# Designing an antibody against a DUF4327 family protein

The target is a DUF4327 family protein from Cyanophyceae: MPLLRQHSIVDIQAEVRGLVDRGFLGRKNRIYELCKHFKPAAWEDMERTLEEHGYLLRDCVGDLMGKEAWLSD

The starting Fv, with heavy (HC) and light (LC) chains each numbered sequentially: VH: QVQLPESGPRLVKPSETLSLTCSVSGESISRGGNIWTWIRQHPGKGLEWIGNILSTEYTYYSPSLKTRLTISIDTSKNQFYLRLNSATAADTAVYYCARRHDSDDDDDDDDDEMEVWGQGTTVTVSS VL: DIVMTQSPLSLPVTPGEPASISCRSSQSLLRRNGGAPLDWYLQKPGQSPQLLIYLDSDRYSGVPDRFSGSGSGTYFTLKISRVEAEDVGVYYCMQDNLMTYTFGQGTKVEIK

Backbone model:
Amino acid sequence: MPLLRQHSIVDIQAEVRGLVDRGFLGRKNRIYELCKHFKPAAWEDMERTLEEHGYLLRDCVGDLMGKEAWLSD
Amino acid sequence: QVQLPESGPRLVKPSETLSLTCSVSGESISRGGNIWTWIRQHPGKGLEWIGNILSTEYTYYSPSLKTRLTISIDTSKNQFYLRLNSATAADTAVYYCARRHDSDDDDDDDDDEMEVWGQGTTVTVSS
Amino acid sequence: DIVMTQSPLSLPVTPGEPASISCRSSQSLLRRNGGAPLDWYLQKPGQSPQLLIYLDSDRYSGVPDRFSGSGSGTYFTLKISRVEAEDVGVYYCMQDNLMTYTFGQGTKVEIK
């Protein structure tokens, strides 16, 4: 049985914003590049949440940071 | 002009490990934005995806091969590898390596190829 | 996990005529912004596959404008407005929705 998701889309966006603010990640980077900043199990949960909200792992990080306010799911 | 020659034994005996190397020239394998891929094509058949590896060494594997499959990267040699354990005749195929580069810079007109494939190498699994 | 089904599997054409190939996915391939994660490839005889269309409708650099892609959800189409002799080969659709790729079975296009 897969574990229940631990990351909301808002949590993911906050983590990403933190990484960008510290200079570890740029807005033009691809979302799949996040994998190096998280443990494999956490990354698998994050992938699922991103998919549920219509993000492809090949989309830009910048697309993730600006879109949560539009989607109330 | 990125090139991706595949190399390795052309004949593998059943139950042995099928091992292939993709040598990357024309760019560093650790360049960000790259997805490194193995694909195969059985005789007279279509393309079958095997797996992907990112420069961070995170992997995605075909579910049908996952239990026998290892894809790895060696940045010091600028190479990535395919290992498929417990080979059978069903693993006889042409094997390709490929690279997708996702560029987010609109100023890069015609500088980088978004997708590059190797020429392919034939592996026969036979007793 | 996602199955891609192409039709037809064999497509004989006369030069100058249009051609159409369809690809159906077992799951919807939706993306928040723009094209679906669906690519089209051509494998010419004796060659490695080459990318033609990505994100269901974006033409890759150097690909002639007689090639066009369209579709949404579970149904996608590659069209060649006027087939040329150099267009022979096997065409594949591919999905990469979750970084786990799946190819269709291929459609062999040949001149009659």
């Amino acid at each position: 049985m897969p574990l229940l998701r631990q990351h909301s889309i808002v949590d993911i966006q906050a983590e990403v914003r933190g990484l960008v603010d510290r200079g570890f990640l740029g807005r033009k980077n691809r979302i799949y590049e996040l994998c190096k900043h998280f443990k494999p199990a956490a990354w698998e949960d994050m992938e699922r949440t991103l998919e549920e909200h219509g993000y492809l792992l090949r989309d830009c990080v910048g697309d993730l940071m600006g879109k949560e306010a539009w989607l109330s799911d | 002009q990125v090139q991706l020659p595949e190399s390795g034994p052309r004949l593998v005996k059943p139950s042995e490990t099928l091992s292939l190397t993709c040598s990357v020239s024309g760019e560093s394998i650790s360049r960000g934005g790259n997805i490194w891929t193995w694909i195969r094509q059985h005789p007279g058949k279509g393309l079958e995806w095997i797996g992907n590896i990112l420069s961070t060494e995170y992997t995605y594997y075909s579910p049908s091969l996952k239990t026998r499959l290892t894809i790895s990267i060696d940045t010091s040699k600028n190479q990535f590898y395919l290992r498929l354990n417990s080979a059978t005749a069903a693993d006889t195929a042409v094997y390709y390596c490929a690279r997708r580069h996702d560029s987010d810079d609109d100023d890069d007109d015609d500088d980088d190829e978004m997708e590059v494939w190797g020429q392919g190498t034939t592996v026969t699994v036979s007793s | 996990d996602i199955v891609m089904t192409q039709s037809p599997l064999s497509l004989p054409v006369t030069p100058g005529e249009p051609a159409s190939i369809s690809c159906r996915s077992s799951q919807s391939l939706l993306r928040r912004n723009g094209g679906a994660p669906l690519d089209w490839y051509l494998q010419k005889p004796g060659q490695s596959p080459q990318l033609l269309i990505y994100l269901d409708s974006d033409r890759y650099s150097g690909v002639p404008d007689r090639f066009s892609g369209s579709g949404s959800g579970t149904y996608f189409t590659l069209k060649i407005s006027r087939v040329e002799a150099e267009d022979v080969g096997v065409y594949y659709c591919m999905q990469d929705n979750l970084m786990t790729y799946t190819f269709g079975q291929g459609t062999k296009v040949e001149i009659k």

All structures and binding effects described here are computed predictions, not laboratory measurements.

## LC CDR1 and HC CDR2

Problem 1. LC R32 hydrogen-bonds to the backbone of target H53 and G54 and rests against Y55. What does LC R32->L do?

Solution. Predicted binding is greatly reduced, and no reliable complex emerges. Leucine cannot make side-chain hydrogen bonds, which this target loop probably needs.

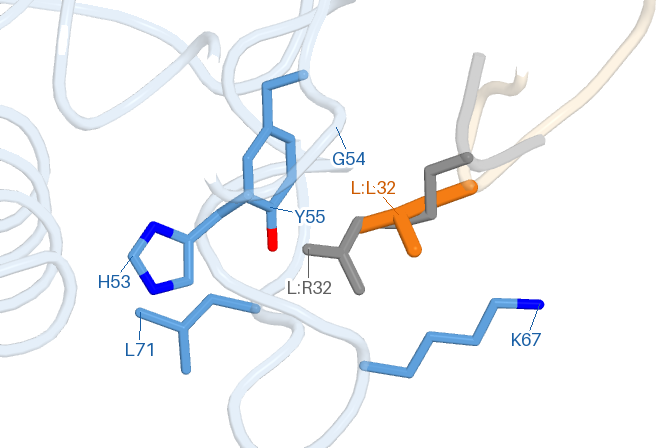
LC R32->L near target H53, G54 and Y55, with the old side chain gray, the new one orange and target residues blue. Each close-up shows one of several predicted models, with close polar atoms joined by dashes; a bond that most other predictions lack is treated as absent in the text.

Problem 2. HC Y58 touches target C35, P40, W43 and E47; HC Y60 hydrogen-bonds to target W43 and E47; LC R31 contacts target L56 and D59. How do HC Y58->W, HC Y60->R and LC R31->L fare together?

Solution. They underperform badly in silico, leaving the pose uncertain. Lost polar contacts may be responsible, but no single substitution can be blamed.

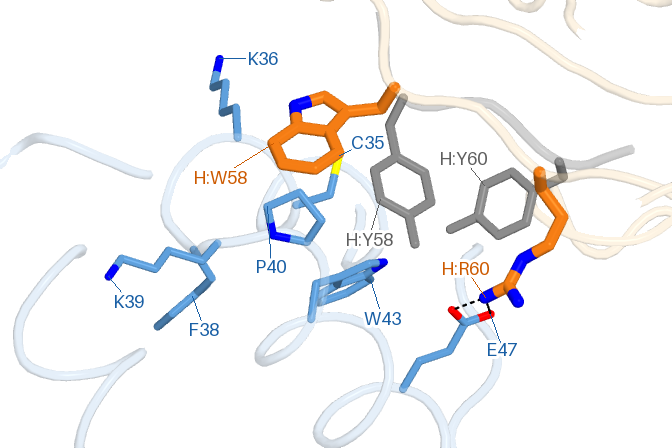
HC Y58->W and HC Y60->R near target C35, P40, W43 and E47.

## HC CDR3 and LC CDR3

Problem 3. HC D104 lies against target K28. What follows from HC D104->N?

Solution. The predicted effect is positive, and this design becomes the current lead. The asparagine packs against and hydrogen-bonds to target E33, while its backbone bonds to target N29. Removing the negative charge likely permits this approach to a glutamate.

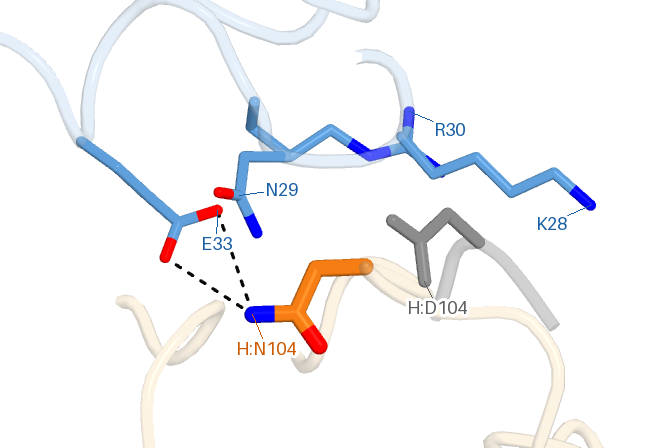
HC D104->N near target K28, N29, R30 and E33, with the old binder overlaid on the new pose.

Problem 4. HC N104 now bonds to target N29 and E33. How does HC N104->M compare?

Solution. The variant is a poorer predicted binder. Methionine finds no lasting contact, suggesting that this site wants a hydrogen-bonding group as well as neutrality.

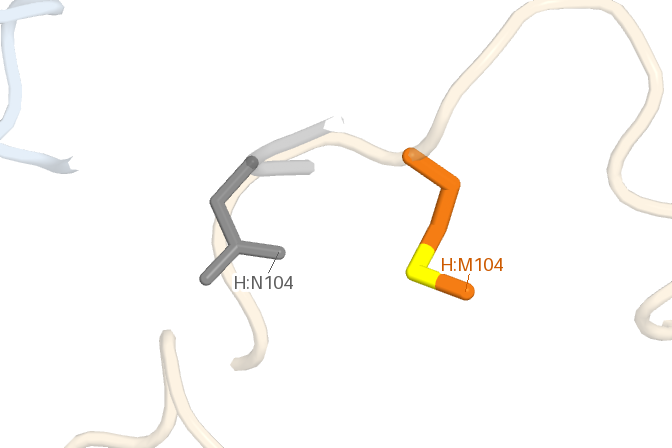
HC N104->M, with the old binder overlaid on the new pose.

Problem 5. LC N97 only grazes target E51 and L56. What does LC N97->T do?

Solution. Predicted binding is essentially unchanged, so the current lead stays. Threonine settles against target E51, a contact that apparently adds little.

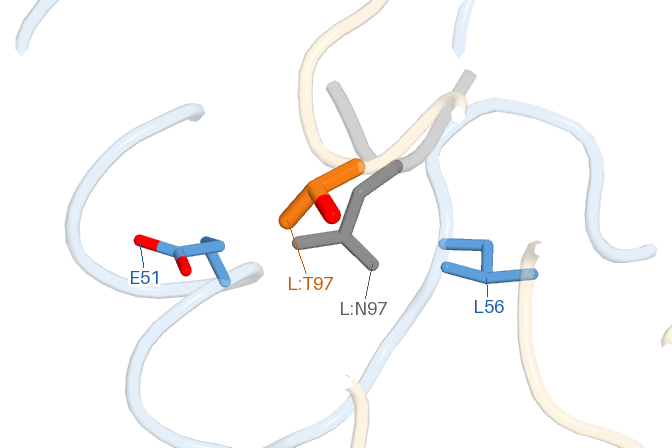
LC N97->T beside target E51 and L56.

## HC CDR2 and the other contact loops

Problem 6. HC T56 sits against C35 and K36 in a target helix. What is the effect of HC T56->A?

Solution. It is predicted to be harmful. Alanine holds neither contact, and HC Y58, S103 and N104 each lose a hydrogen bond, although HC Y58 finds new ones to the target backbone. Threonine may help seat the whole heavy chain.

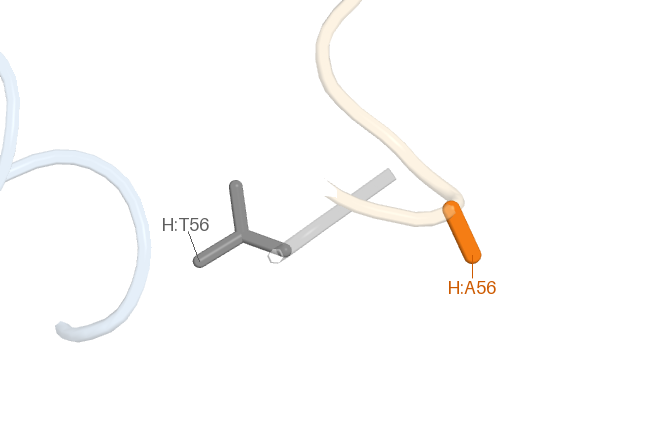
HC T56->A, with the old binder superimposed on the new pose.

Problem 7. HC Y60 hydrogen-bonds to target W43 and E47 and also leans on the latter. How does HC Y60->H fare?

Solution. It underperforms in silico. Histidine keeps only the bond to target E47, probably because the shorter side chain cannot reach both partners.

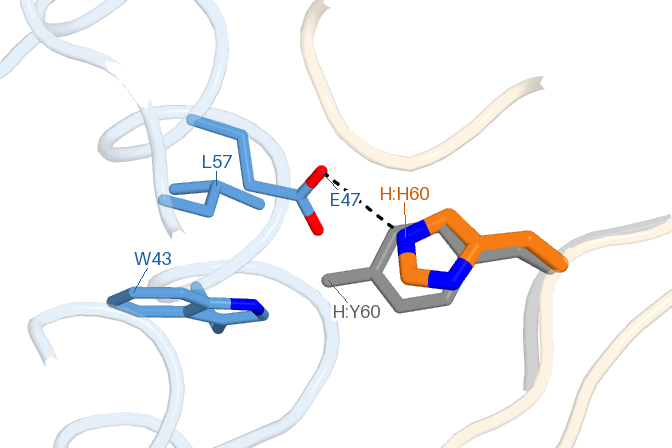
HC Y60->H near target W43, E47 and L57.

Problem 8. HC I35 contacts target Y32 and R58, HC T56 contacts target C35 and K36, and LC N97 brushes target E51 and L56. What comes of combining HC I35->L, HC T56->K and LC N97->H?

Solution. Predicted binding is reduced. The histidine meets target L56, but the leucine scarcely reaches target R58 and the lysine has no stable partner. Weaker heavy-chain packing is a plausible cause, though this step isolates nothing.

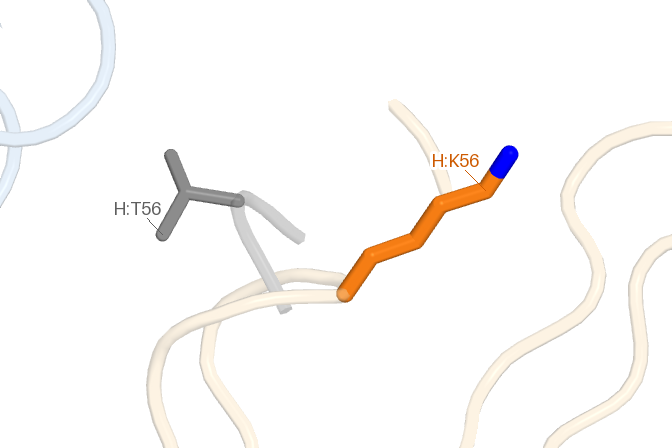
HC T56->K, with the old binder superimposed on the new pose.

Problem 9. HC Y58 touches target P40 and W43 and bonds to E47. LC R31 and LC P37 touch target L56, and the arginine also pairs with target D59. What happens with HC Y58->W, LC R31->K and LC P37->A?

Solution. The predicted effect is strongly negative. Tryptophan adds contact with target E44 but lacks the E47 bond, alanine lets go of target L56, and lysine retains both of arginine's contacts. HC Y60 and LC R32 each lose a hydrogen bond too, so several losses may add up.

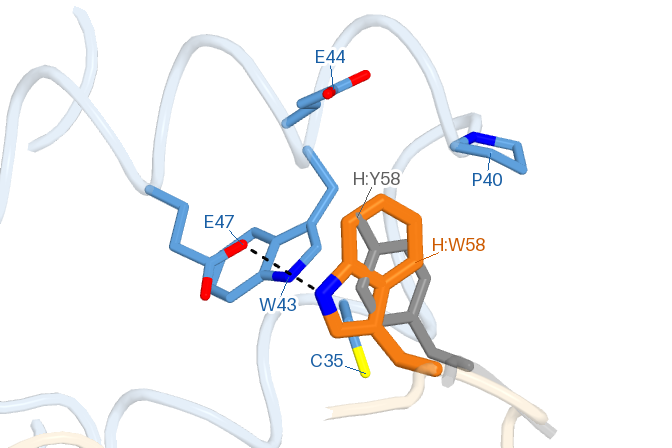
HC Y58->W among target P40, W43, E44 and E47.

## Around target Y32 and R58, and the flanking contacts

Problem 10. LC M99 nestles against target Y32, L57 and R58. What does LC M99->K do?

Solution. It outperforms the current lead in silico and is carried forward. Lysine forms a salt bridge with target E51 while still touching L57, and LC L98 now covers target Y32, L57 and R58. The gain likely comes from adding a charge pair while a neighbor takes over the packing.

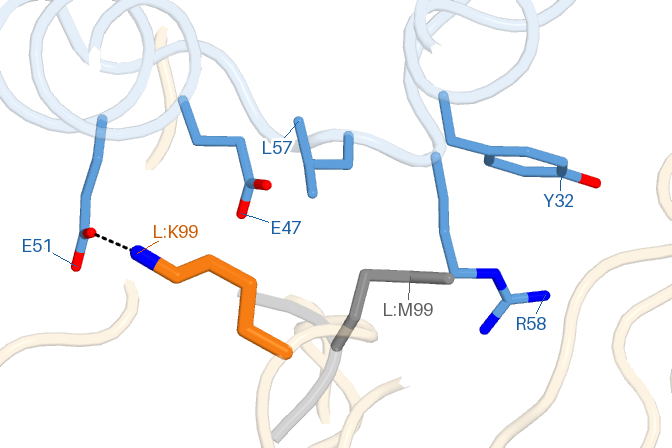
LC M99->K near target Y32, E51, L57 and R58.

Problem 11. HC Y58 bonds to target E47 and touches C35, P40 and W43. HC D102 touches target R30, bonds to Y32 and pairs with R58, while HC D106 pairs with target K28. How do HC Y58->F, HC D102->F and HC D106->Y fare?

Solution. Together they make a poorer predicted binder. All three rings find packing, but the old hydrogen bonds and salt bridges disappear. New contacts, including a salt bridge from HC E113 to target R58, apparently fail to compensate.

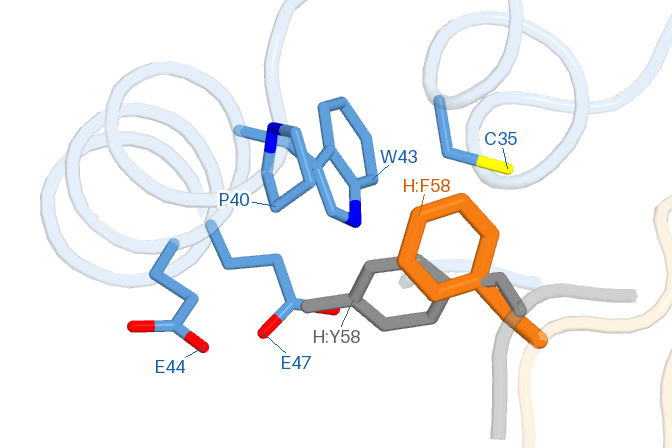
HC Y58->F among target C35, P40, W43 and E47.

Problem 12. HC Y60 engages target W43 and E47, HC D102 engages target R30, Y32 and R58, and LC R31 engages target L56 and D59. What results from HC Y60->S, HC D102->E and LC R31->N?

Solution. Predicted binding is sharply reduced, and the antibody cannot be placed with confidence. Disturbing three polar anchors at once may explain this, but their shares are unknown.

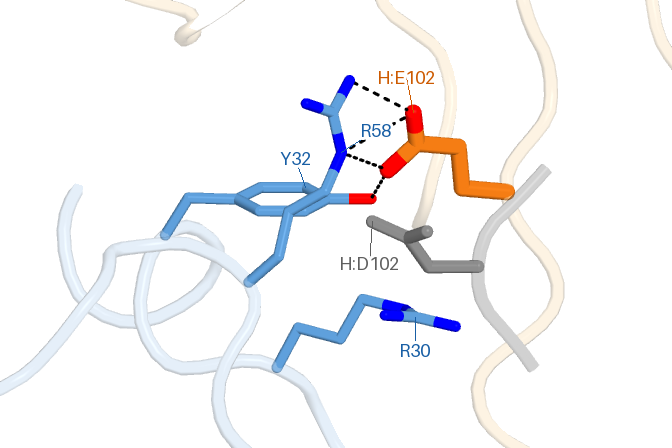
HC D102->E near target R30, Y32 and R58.

Problem 13. HC N104 bonds to target N29 and E33. With LC K99 present, what does HC N104->D do?

Solution. The reversal is predicted to be harmful. Aspartate keeps no steady contact, and HC D106 loses its salt bridge to target K28. Repulsion from target E33 would fit both this result and step 3.

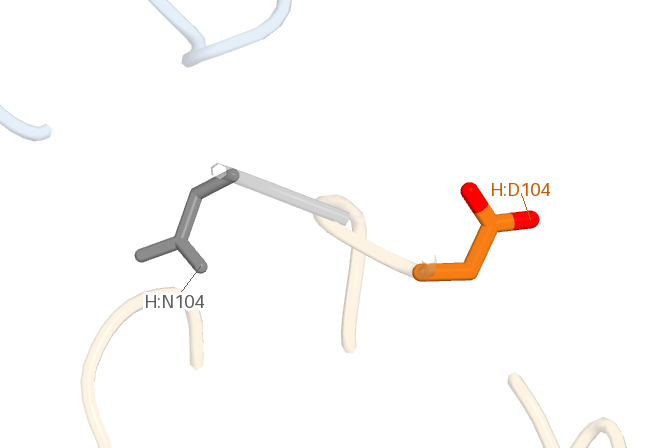
HC N104->D, with the old binder overlaid on the new pose.

Problem 14. LC L98 lies against target Y32, L57 and R58. How does LC L98->F compare?

Solution. It is predicted to be harmless but offers no clear gain, so leucine stays. Phenylalanine keeps target Y32 and L57. Target R58 loses this residue and HC I35 but gains contacts from HC D102 and LC Y101, perhaps an even trade.

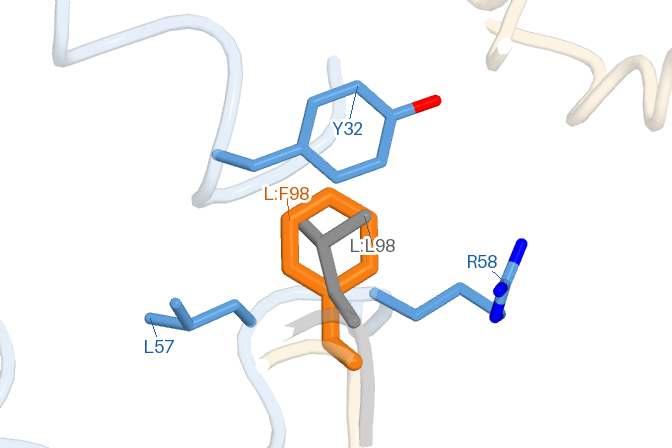
LC L98->F beside target Y32, L57 and R58.

Problem 15. HC N34 grazes target Y32, HC I35 presses on target Y32 and R58, and LC N97 has no consistent partner. What follows from HC N34->T, HC I35->V and LC N97->T?

Solution. Predicted binding is improved, and all three enter the current lead. HC T34 bonds through its backbone to target Y32, HC V35 stays against that ring, and LC T97 skims target L57. The HC G33 backbone also gains a bond to target E33. A closer fit of HC CDR1 is plausible, since LC N97->T alone was neutral in an earlier design, but no substitution can claim the credit.

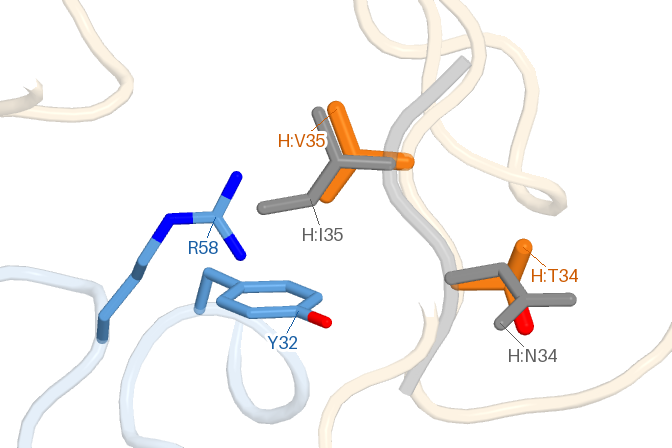
HC I35->V and HC N34->T near target Y32 and R58.

Problem 16. HC G32 lightly touches target E33, LC R31 contacts target L56 and D59, and LC D96 forms a salt bridge with target R58. What do HC G32->S, LC R31->T and LC D96->K do?

Solution. They give a far poorer predicted binder with no dependable pose. Removing the antibody's side of two salt bridges is a likely cause.

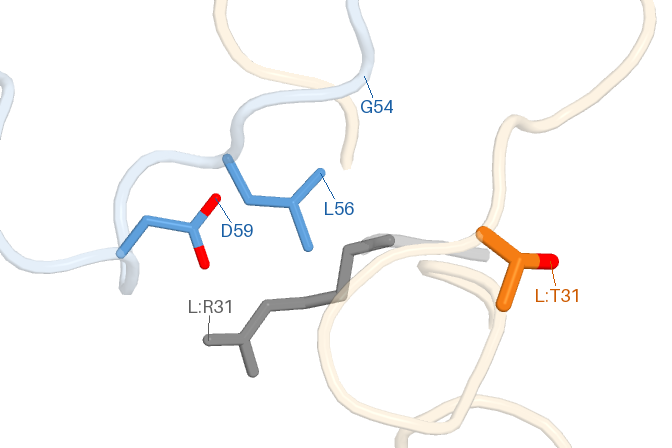
LC R31->T near target G54, L56 and D59.

Problem 17. LC D96 both packs against and pairs with target R58. What does LC D96->K do alone?

Solution. The predicted effect is strongly negative, again without a trustworthy pose. Lysine probably replaces attraction to target R58 with repulsion. This could suffice to explain step 16, without clearing the other substitutions there.

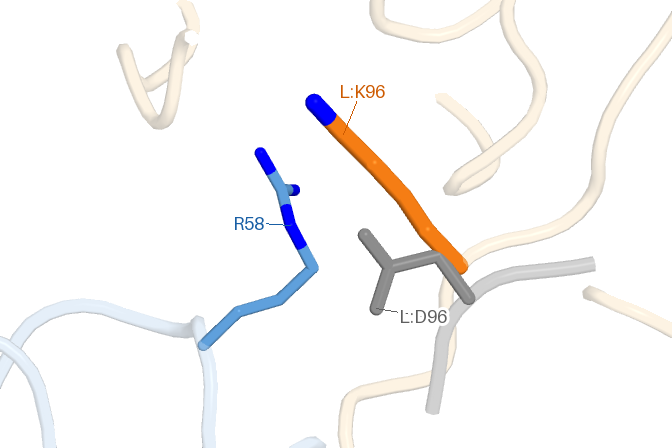
LC D96->K beside target R58.

## The whole interface

The best design, a far better predicted binder than the start, carries HC N34->T, HC I35->V, HC D104->N, LC N97->T and LC M99->K: VH: QVQLPESGPRLVKPSETLSLTCSVSGESISRGGTVWTWIRQHPGKGLEWIGNILSTEYTYYSPSLKTRLTISIDTSKNQFYLRLNSATAADTAVYYCARRHDSNDDDDDDDDEMEVWGQGTTVTVSS VL: DIVMTQSPLSLPVTPGEPASISCRSSQSLLRRNGGAPLDWYLQKPGQSPQLLIYLDSDRYSGVPDRFSGSGSGTYFTLKISRVEAEDVGVYYCMQDTLKTYTFGQGTKVEIK

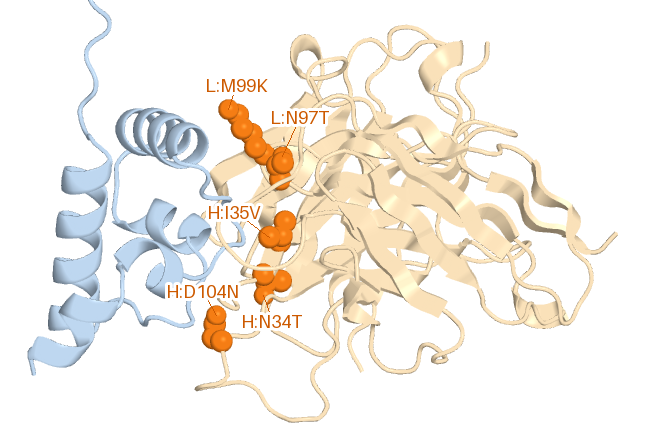
The final complex, with the target pale blue, the binder pale orange and side chains that differ from the start as orange spheres.

The predictions favor matching the target's charges locally: an acid at LC 96 for target R58, lysine at LC 99 for target E51, and a neutral amide at HC 104, although that residue's contacts do not persist in the final model. They also favor arginine at LC 32 along target H53 to Y55, tyrosine at HC 60 between target W43 and E47, and threonine at HC 56 against target C35 and K36.

Target Y32 appears to suit backbone hydrogen bonds from HC CDR1 and hydrophobic packing from HC 35 and LC 98, where leucine or phenylalanine serves. The polar contacts of HC Y58, HC D102, HC D106 and LC R31 look worth keeping, though that evidence comes only from combined substitutions.

The predictions disfavor a positive charge at LC 96, shortened side chains at HC 56 and HC 60, and trading hydrogen bonds or salt bridges for hydrophobic bulk.